Researcher: The target is a bacterial protein with an HTH marR-type domain, a fold best known from DNA-binding transcription regulators. The sequence may be one domain of a longer protein.
Target sequence: MSSRNKNDMKKNPVSENVQLRLEHFLPYRLSILTNKISASIADTYRGKFGLSITEWRIMAVLGEYPKISADEVSIKTQIEKSILSRAIAKLLLRKLIEREFSKTDRRRSILTLTASGMSVYEEVVPLALQYESQLLKCFSGSEYEQFSKLLERLFQHVGKDSAQIL
The binder is a nanobody of 114 residues, numbered straight along the chain rather than by an antibody scheme.
Starting nanobody: QVQLQESGGGLVQAGGSLRLSCAASGSISRILMMGWYRQAPGKQREFVAISTISGEFLAGSVKGRFTISRDNAKNTVYLQMNSLEPEDTAVYYCNVFTESGPYWGQGTQVTVSA

This is the structural model for those sequences.
């Protein structure tokens, strides 16, 4: 056995029970996995289109859900409002999205991909789907079915009243 | 180890329809993605349609005119092409991703006359 494996895992016995081990902490593991996947997908669009991950996520939502408000985009992306607002401003400046104000509430705006934005979206989506196919090579079909089911179960559980869970 | 057989191409007048098919055979454990690309003379290959477990997506230039579908029992993907235009003239290539990698068909010619 490699001495690296034994020595790297040695801990102070007195304090072991009070230490958060991130490599075994599910929220951290999911965060790191998500960051790695997002960075890999970004390789399909960053160099050619100069889009940040946040900007691409906005465009992806607008490609599926045309003519929705910034608040609705925030809900669908789970991106913090100030970060979202800066990314929207950059997309507007580049004319990849456009804004229309509601006739019934002028303080509410509706976002839509422009023709230029739709062109970018349609170029990136097939590359992102190809990446997902490559990612899933690590699972058998039955493994993916079970993984997908467990992921949905956890997603539904988190979506319930958080005050009730805490 | 995976062979792709494309069929259904040919000559058609503008406004007509064709249905392309691509059957995958050989040592296939799992198909992750099936799709269609096309290449017109003097142009680069371009995306047409893709079908994955996460959904189906079609290029904007064919959306509303083309439909992609699969028959999983036959390991076959179809491209239904309606309202064909001369600009759709190209060699159409099947693309299939399995656990062993990507595979490409040899292509089938589609020619749309004015």
């Amino acid at each position: 056995m490699s001495s690296r494996n034994k020595n790297d895992m040695k801990k102070n016995p007195v304090s072991e029970n009070v230490q958060l081990r991130l490599e075994h902490f599910l929220p951290y593991r999911l965060s790191i996995l998500t960051n790695k996947i997002s960075a890999s997908i970004a390789d399909t669009y960053r160099g050619k289109f100069g889009l940040s991950i946040t900007e691409w996520r906005i465009m992806a939502v607008l490609g599926e859900y045309p003519k929705i408000s910034a608040d609705e985009v925030s809900i669908k992306t789970q991106i913090e409002k100030s970060i979202l607002s800066r990314a929207i401003a950059k997309l507007l400046l580049r004319k990849l999205i456009e804004r229309e104000f509601s006739k019934t509430d002028r303080r509410r705006s509706i976002l839509t991909l422009t023709a230029s934005g739709m062109s970018v979206y349609e170029e990136v989506v097939p590359l992102a789907l190809q990446y997902e196919s490559q990612l899933l090579k690590c699972f058998s079909g039955s493994e993916y079915e079970q993984f997908s089911k467990l992921l949905e179960r956890l997603f539904q559980h988190v979506g319930k009243d958080s005050a009730q869970i805490l | 180890q995976v062979q792709l057989q494309e069929s259904g191409g040919g000559l058609v007048q503008a406004g007509g329809s064709l249905r392309l098919s691509c059957a995958a055979s050989g040592s296939i454990s799992r198909i992750l993605m099936m799709g269609w690309y096309r290449q017109a003379p003097g142009k680069q290959r371009e995306f047409v349609a893709i079908s994955t477990i996460s959904g189906e997506f079609l290029a904007g230039s064919v959306k509303g005119r083309f439909t992609i579908s699969r028959d999983n029992a036959k390991n076959t993907v179809y491209l239904q092409m309606n309202s064909l235009e001369p600009e759709d003239t190209a060699v159409y290539y099947c693309n299939v991703f399995t656990e062993s990698g990507p595979y490409w068909g040899q292509g089938t010619q589609v020619t749309v006359s004015a």
Where on the target does it sit?

Modeller: On a mostly helical surface between Tyr121 and Tyr144, with a short loop at Phe139 and Ser140. The site mixes greasy residues (Val125, Pro126, Leu129, Leu136) with polar ones (Gln130, Ser133, Gln134) and charged ones (Glu122, Glu132, Lys137). Every target residue here is numbered above 120 and every binder residue below 115, so the number tells you the chain. No assay stands behind any of this: the structures and the effects on binding are all model predictions.

Researcher: What does the starting nanobody use there?

Modeller: In CDR1, Arg30 hydrogen-bonds to the backbone of Leu136 and Phe139, Leu32 lies against Ser133 and Lys137, and Met33 against Gln130. In CDR2, Ile50 meets Leu129, Ile53 meets Tyr144, Ser54 hydrogen-bonds to Glu132, and Phe57 covers Tyr121, Glu122 and Val125. In CDR3, Phe97 rests on Gln130 and Gln134. Framework residues Tyr37, Phe47 and Gly60 add contacts to Gln130, Pro126 and Glu122.

Researcher: Take the mutant with M33N, I53L and F57R together, one mutation in CDR1 and two in CDR2. How does it fare?

Modeller: It ranks far lower, so the starting nanobody remains the working design. The model gives no trustworthy placement for the three new side chains, so their contacts can't be compared. One plausible reason is that Asn33 and Arg57 put polar or charged groups where greasy ones sat, but the mutations are not separated.

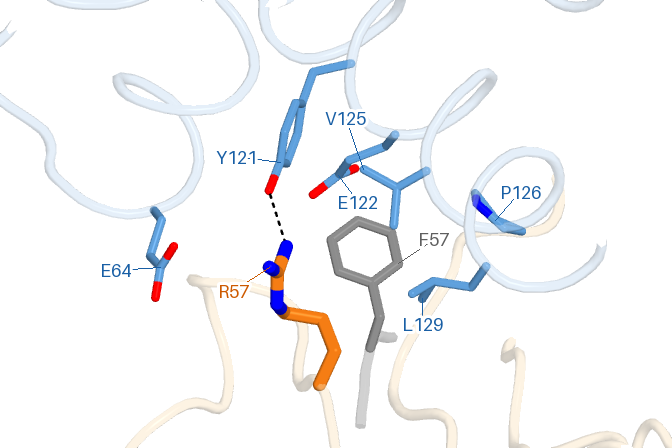
F57R in close-up, with the old side chain gray, the new one orange, and target residues including Tyr121, Glu122 and Val125 blue. In every panel, a dashed line is a polar contact in that particular model; some don't hold up in repeat predictions, and the text doesn't count them.

Researcher: Glu99 in CDR3 makes only slight contact with Lys137. What about E99Q?

Modeller: This mutation is predicted to be helpful, and it is carried forward. Gln99 hydrogen-bonds to the backbone of Lys137 and Phe139. Nearby, Leu32 reaches Leu136 and Phe97 reaches Lys137, while Gly60 loses its hydrogen bond to Glu122. The neutral amide probably suits exposed backbone better than a carboxylate does.

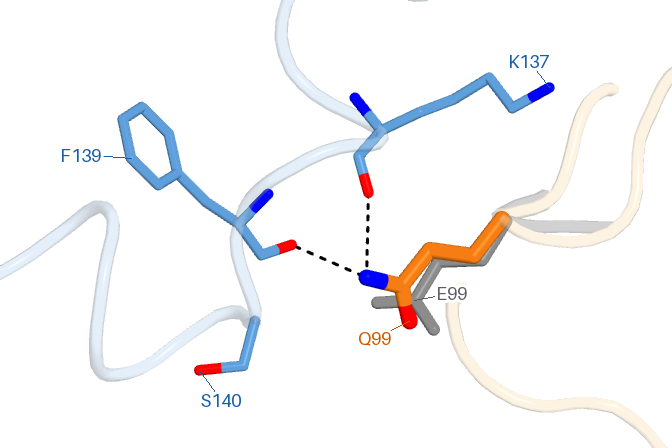
E99Q in close-up, beside the target's Lys137, Phe139 and Ser140.

Researcher: Ser54 in CDR2 hydrogen-bonds to the acidic Glu132. What does S54R do?

Modeller: The modelled interaction gets much weaker, and Ser54 stays. Arginine's positive charge might be expected to suit Glu132, yet the model can't place the new side chain with confidence. Its size may be the problem, though no contact is available to show it.

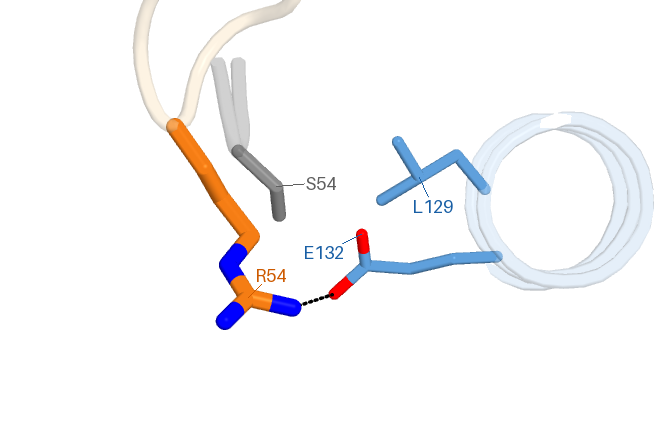
S54R in close-up, with the target's Leu129 and Glu132.

Researcher: Next, R30Q in CDR1, S54V in CDR2 and T98S in CDR3, all in one mutant?

Modeller: It is computed to be highly unfavorable, and the working design is unchanged. Arg30 had hydrogen-bonded to Phe139's backbone and rested on Ser140 and Gly141; Gln30 only grazes Lys137. Val54 moves against Tyr144 but, lacking a polar group, drops the hydrogen bond to Glu132. Thr98 had little contact, and Ser98 has none that lasts. The blame can't be divided among the three.

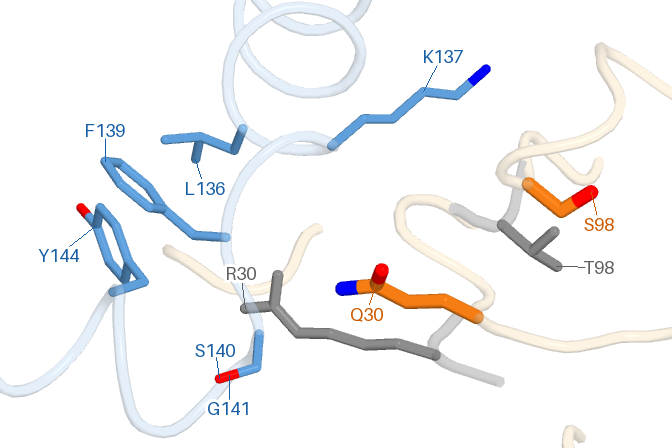
R30Q and T98S in close-up, near the target's Lys137, Phe139, Ser140 and Gly141.

Researcher: And M33L in CDR1 with F97I in CDR3?

Modeller: The pair is predicted to bind better, and both mutations join the working design. Met33 had made light contact with Gln130 and Ser133; Leu33 sits firmly against both. Ile97 keeps Phe97's contacts with Ser133 and Gln134 but gives up Lys137. Elsewhere, Ile50 and Asn95 both engage Gln130, and Lys63 forms a salt bridge with Glu122. Compact greasy side chains may fit this part better, but the two mutations' shares are unknown.

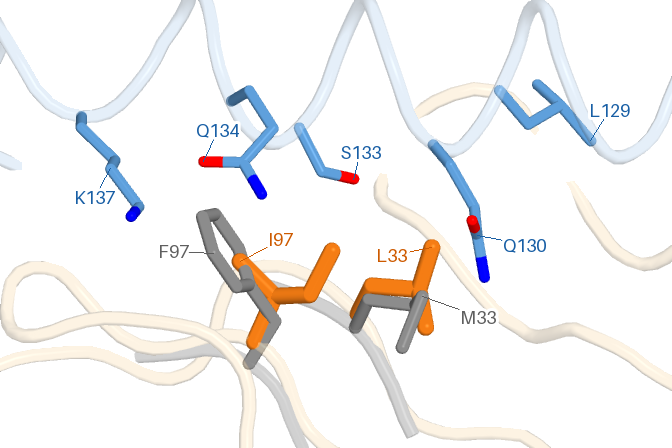
M33L and F97I in close-up, around the target's Gln130, Ser133, Gln134 and Lys137.

Researcher: Gln99 now bonds to the loop backbone. What happens with Q99W?

Modeller: The mutant ranks far lower, so Gln99 stays. The contacts don't explain it: Trp99 hydrogen-bonds to the backbone of Lys137 and Phe139 and spreads over Lys137, Phe139, Ser140 and Gly141. The one listed loss is Arg30's contact with Ser140. Tryptophan's bulk may carry a cost that a contact list doesn't show.

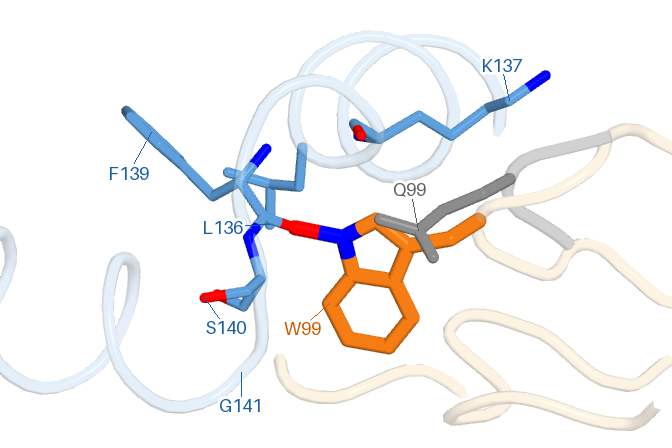
Q99W in close-up, with the target's Lys137, Phe139, Ser140 and Gly141.

Researcher: What of R30L in CDR1 combined with S54K in CDR2?

Modeller: Predicted to be very harmful; neither mutation is kept. Leu30 retains only Gly141, losing the hydrogen bond to Phe139's backbone and the contact with Ser140. Lys54 does form a salt bridge with Glu132, as its charge suggests, in place of serine's hydrogen bond. That gain doesn't rescue the pair, and the contacts don't say which mutation costs more.

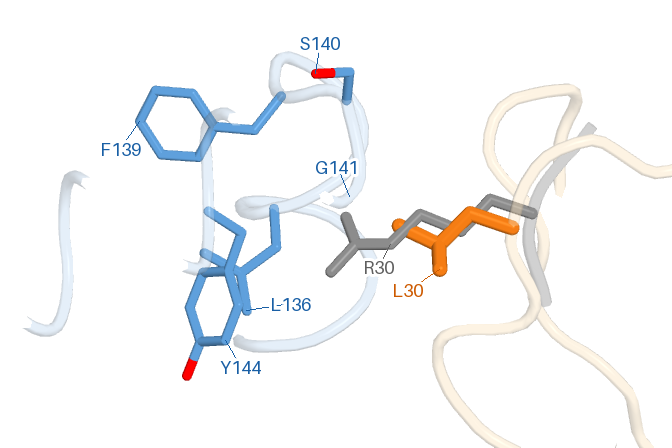
R30L in close-up, near the target's Phe139, Ser140, Gly141 and Tyr144.

Researcher: Now R30F in CDR1, G55A in CDR2 and P102D in CDR3?

Modeller: This mutant ranks higher, and all three mutations are carried forward. Phe30 gives up arginine's hydrogen bond but rests on Ser140, Gly141 and Tyr144. Ala55 touches Leu129, which Gly55 did not. Asp102 replaces a proline that had only slight contact, hydrogen-bonding to Gln134 and forming a salt bridge with Lys137. Ile50 and Asn95 lose their contacts with Gln130. Opposite charges at Asp102 and Lys137 offer one likely reason, but the three arrive together.

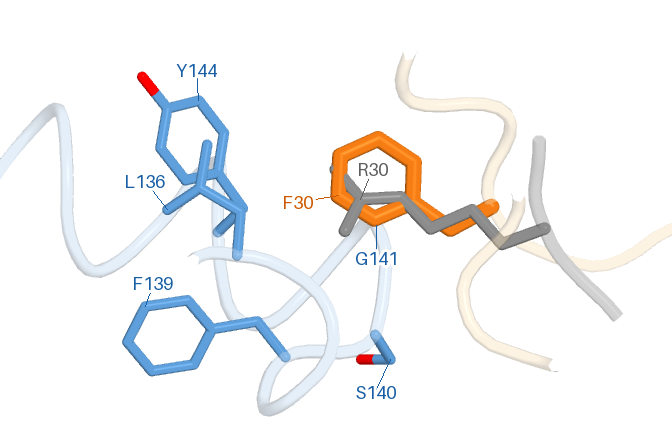
R30F in close-up, with the target's Ser140, Gly141 and Tyr144.

Researcher: At the same three positions, what about F30M, A55G and D102L?

Modeller: The modelled interaction gets weaker, and the working design stands. Met30 keeps Gly141 but not Ser140 or Tyr144, Gly55 has no contact, and Leu102 only brushes Gln134. With no charge, Leu102 can't pair with Lys137. Gln99 also loses its hydrogen bond to Lys137's backbone, while the backbone of Leu32 gains one to Ser133. Again, the effects aren't separated.

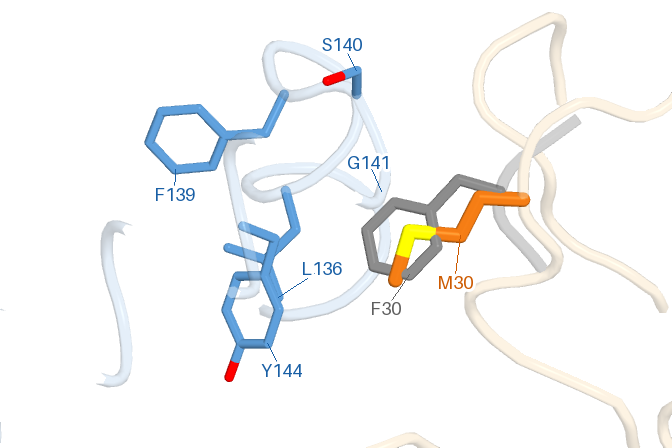
F30M in close-up, with the target's Ser140, Gly141 and Tyr144.

Researcher: Consider L32K in CDR1, I50A in CDR2 and G101I in CDR3.

Modeller: Together they are computed to be strongly unfavorable, and none is kept. Lys32 gains hydrogen bonds, one from its backbone to Ser133 and one from its side chain to Phe139's backbone, but leaves Lys137. Ala50 is too small to keep Ile50's contacts with Pro126 and Leu129. Residue 101 makes slight contact either way. Gln99 loses all its contacts with Lys137 and Phe139. Placing Lys32 near Lys137 brings two positive charges close, which may contribute.

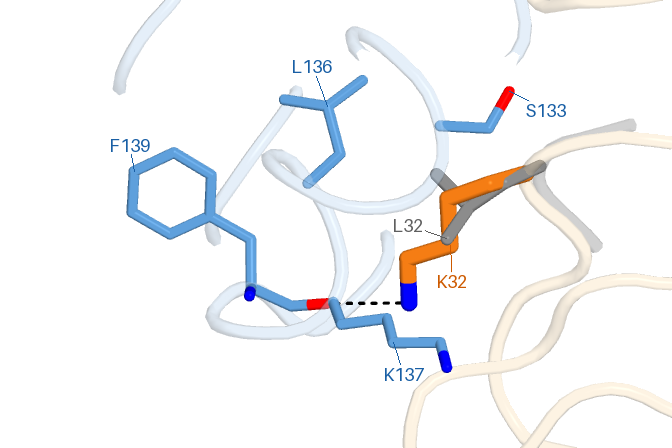
L32K in close-up, with the target's Ser133, Leu136, Lys137 and Phe139.

Researcher: T52V in CDR2 with Q99V in CDR3?

Modeller: The pair is predicted to bind worse, so Thr52 and Gln99 remain. Val52 settles against Leu129, where Thr52 had only light contacts. Val99 still meets Lys137, but its side chain can't hydrogen-bond, so both links to the loop backbone vanish. Ile53 also leaves Leu136. The lost hydrogen bonds are a reasonable suspect, not an isolated cause.

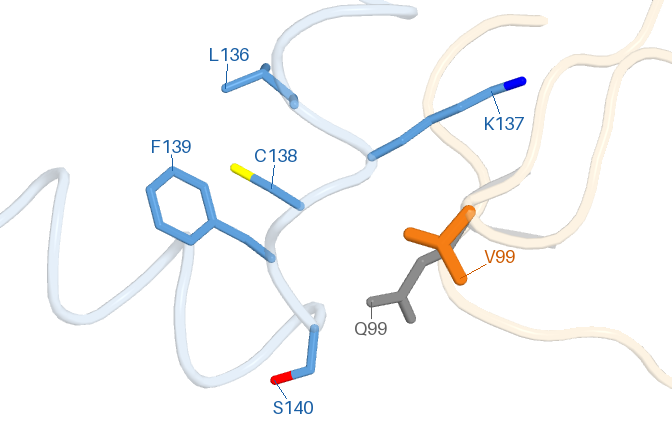
Q99V in close-up, with the target's Lys137, Cys138 and Phe139.

Researcher: Ile53 in CDR2 rests on Leu136 and Tyr144. What does I53L do alone?

Modeller: Very little: it is predicted to be harmless, ranking about level, and the working design keeps Ile53. Leu53 stays against Tyr144 but leaves Leu136, and Lys63 loses its salt bridge with Glu122. The two side chains are equally greasy and similar in size, which may be why the change matters so little.

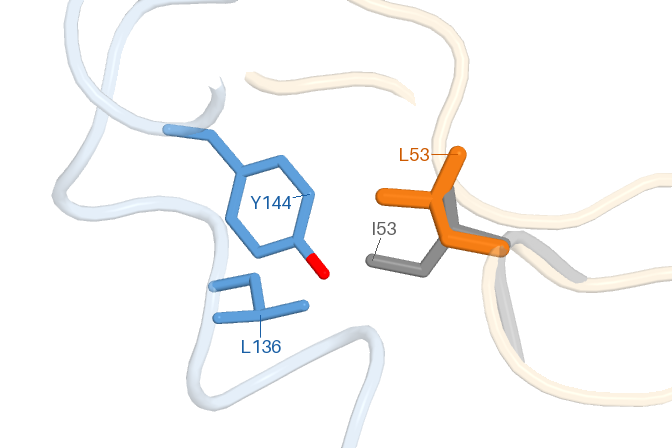
I53L in close-up, with the target's Leu136 and Tyr144.

Researcher: And L33T alone, in CDR1?

Modeller: No real change in rank here either, and Leu33 is retained. Thr33 swaps the greasy contacts with Gln130 and Ser133 for a hydrogen bond to Ser133, while Gln99 loses its bond to Lys137's backbone. Both neighbours are polar, so a small hydroxyl side chain may be about as acceptable as leucine.

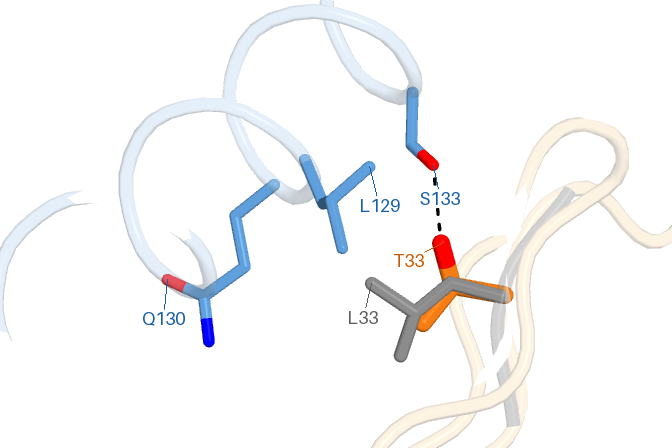
L33T in close-up, with the target's Leu129, Gln130 and Ser133.

Researcher: What about L32Y in CDR1, F57R in CDR2 and D102S in CDR3 as one mutant?

Modeller: It ranks far lower, and nothing is carried forward. Tyr32 keeps leucine's contacts and adds hydrogen bonds to the backbone of Leu136, Phe139 and Ser140. Against that, Arg57 leaves Tyr121, Glu122 and Pro126, and Ser102, being uncharged, loses the salt bridge with Lys137. Phe30 also slips off Ser140 and Tyr144. The losses may outweigh the gains, but no single mutation can be blamed.

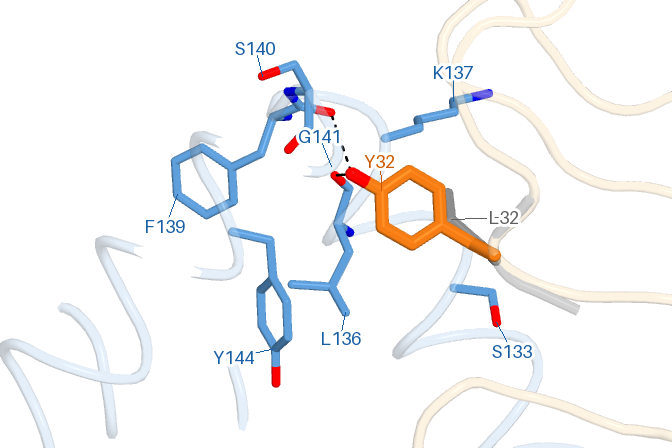
L32Y in close-up, with the target's Ser133, Leu136, Lys137, Phe139 and Ser140.

Researcher: F30Y in CDR1, I53E in CDR2 and G101T in CDR3?

Modeller: Predicted to be harmful as a set, so the working design holds. Tyr30 keeps only Gly141, losing Ser140 and Tyr144. Glu53 makes slight contact with Tyr144 and none with Leu136, and a charged side chain is a poor match for that greasy leucine. Thr101 changes little, and Gln99 loses its hydrogen bond to Lys137's backbone.

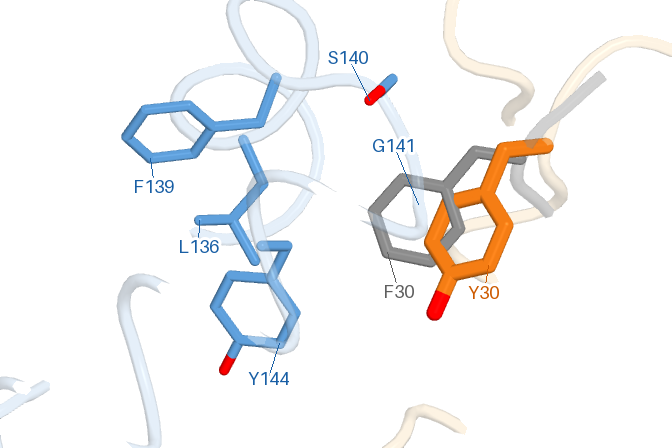
F30Y in close-up, with the target's Ser140, Gly141 and Tyr144.

Researcher: L33V in CDR1 together with F57R in CDR2?

Modeller: The modelled interaction gets much weaker, and both original residues stay. The shorter Val33 only grazes Ser133. Arg57 touches Pro126 and Leu129 but abandons Tyr121, Glu122 and Val125. Tyr37 loses Gln130, Phe47 loses Pro126 and Ile97 loses Ser133, despite small gains by Ser29 and Phe30. Losing phenylalanine's broad greasy surface is a likely factor, though Val33 may share the blame.

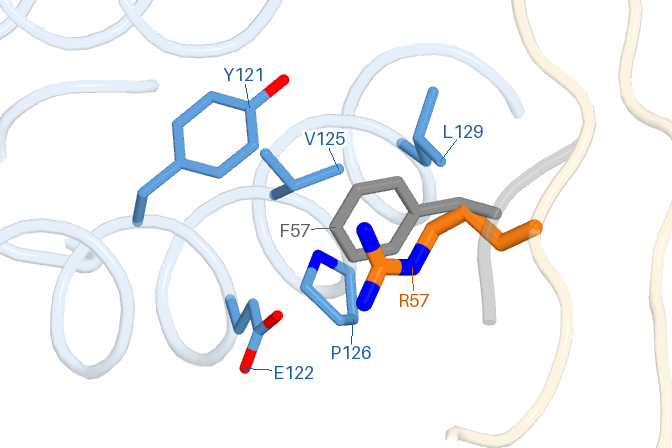
F57R in close-up, with the target's Tyr121, Glu122, Val125, Pro126 and Leu129.

Researcher: And S54L in CDR2 with Q99Y in CDR3?

Modeller: This one is predicted to bind far worse, and neither mutation is kept. Leu54 can't hydrogen-bond through its side chain, so the link to Glu132 goes. Tyr99 still rests on Lys137 but loses both hydrogen bonds to the loop backbone. Phe30 leaves Ser140 and Tyr144, and Ala55 leaves Leu129. Lost polar contacts at both positions fit the result, without showing which matters more.

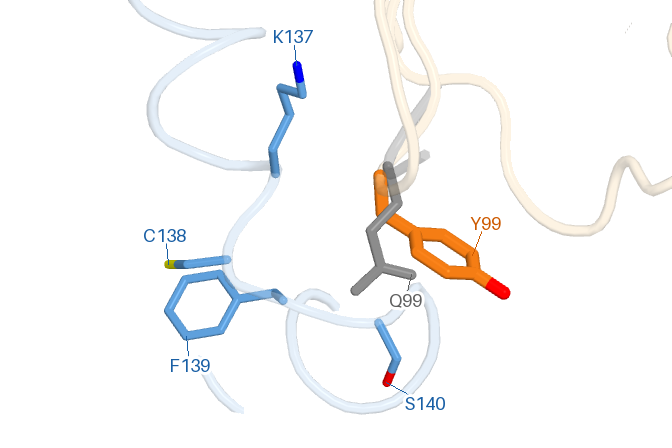
Q99Y in close-up, with the target's Lys137, Cys138, Phe139 and Ser140.

Researcher: So which design ends up best?

Modeller: The one carrying E99Q, M33L, F97I, R30F, G55A and P102D. It is predicted to bind far better than the starting nanobody, with a confidently modelled interface. Whether it binds in reality is unknown.
Final design: QVQLQESGGGLVQAGGSLRLSCAASGSISFILLMGWYRQAPGKQREFVAISTISAEFLAGSVKGRFTISRDNAKNTVYLQMNSLEPEDTAVYYCNVITQSGDYWGQGTQVTVSA

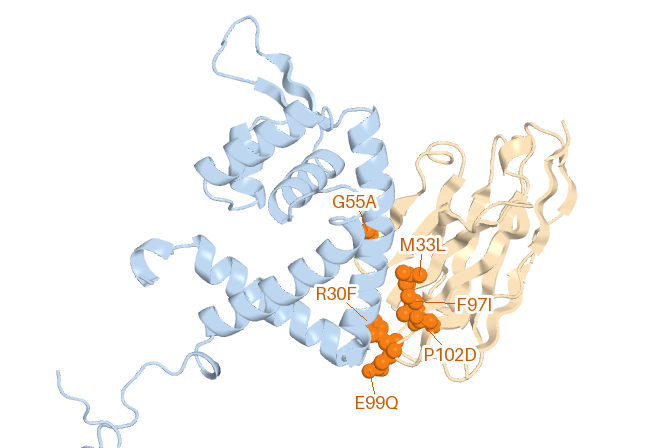
The whole modelled complex, target pale blue and binder pale orange, with the side chains that differ from the start as orange spheres.

Researcher: What, then, does this target want from a binder?

Modeller: The predictions favor a greasy base with a few well-placed polar contacts. At 57, keep phenylalanine over Tyr121, Glu122, Val125 and Pro126; arginine appears only in company, but every such mutant ranks far lower. At 54, keep small, polar serine for Glu132. Arginine alone is very harmful there, and mutants with valine, lysine or leucine also fall far.

At 99, glutamine suits the backbone of Lys137 and Phe139. It ranks above glutamate and far above tryptophan in direct swaps; valine and tyrosine do poorly in company. At 102, aspartate can pair with Lys137, though its own share of the gain is unproven.

Position 30 favors phenylalanine against Ser140, Gly141 and Tyr144, again judged only from combined mutations. Position 53 accepts isoleucine or leucine, and 33 accepts leucine or threonine. Leucine at 32 and isoleucine at 50 look worth keeping, on less certain evidence.

Avoid bulk at 54 and 99, and avoid trading the greasy contact at 57 for charge. Don't judge by contact count alone, either: Trp99 touches more of the target and still ranks far lower.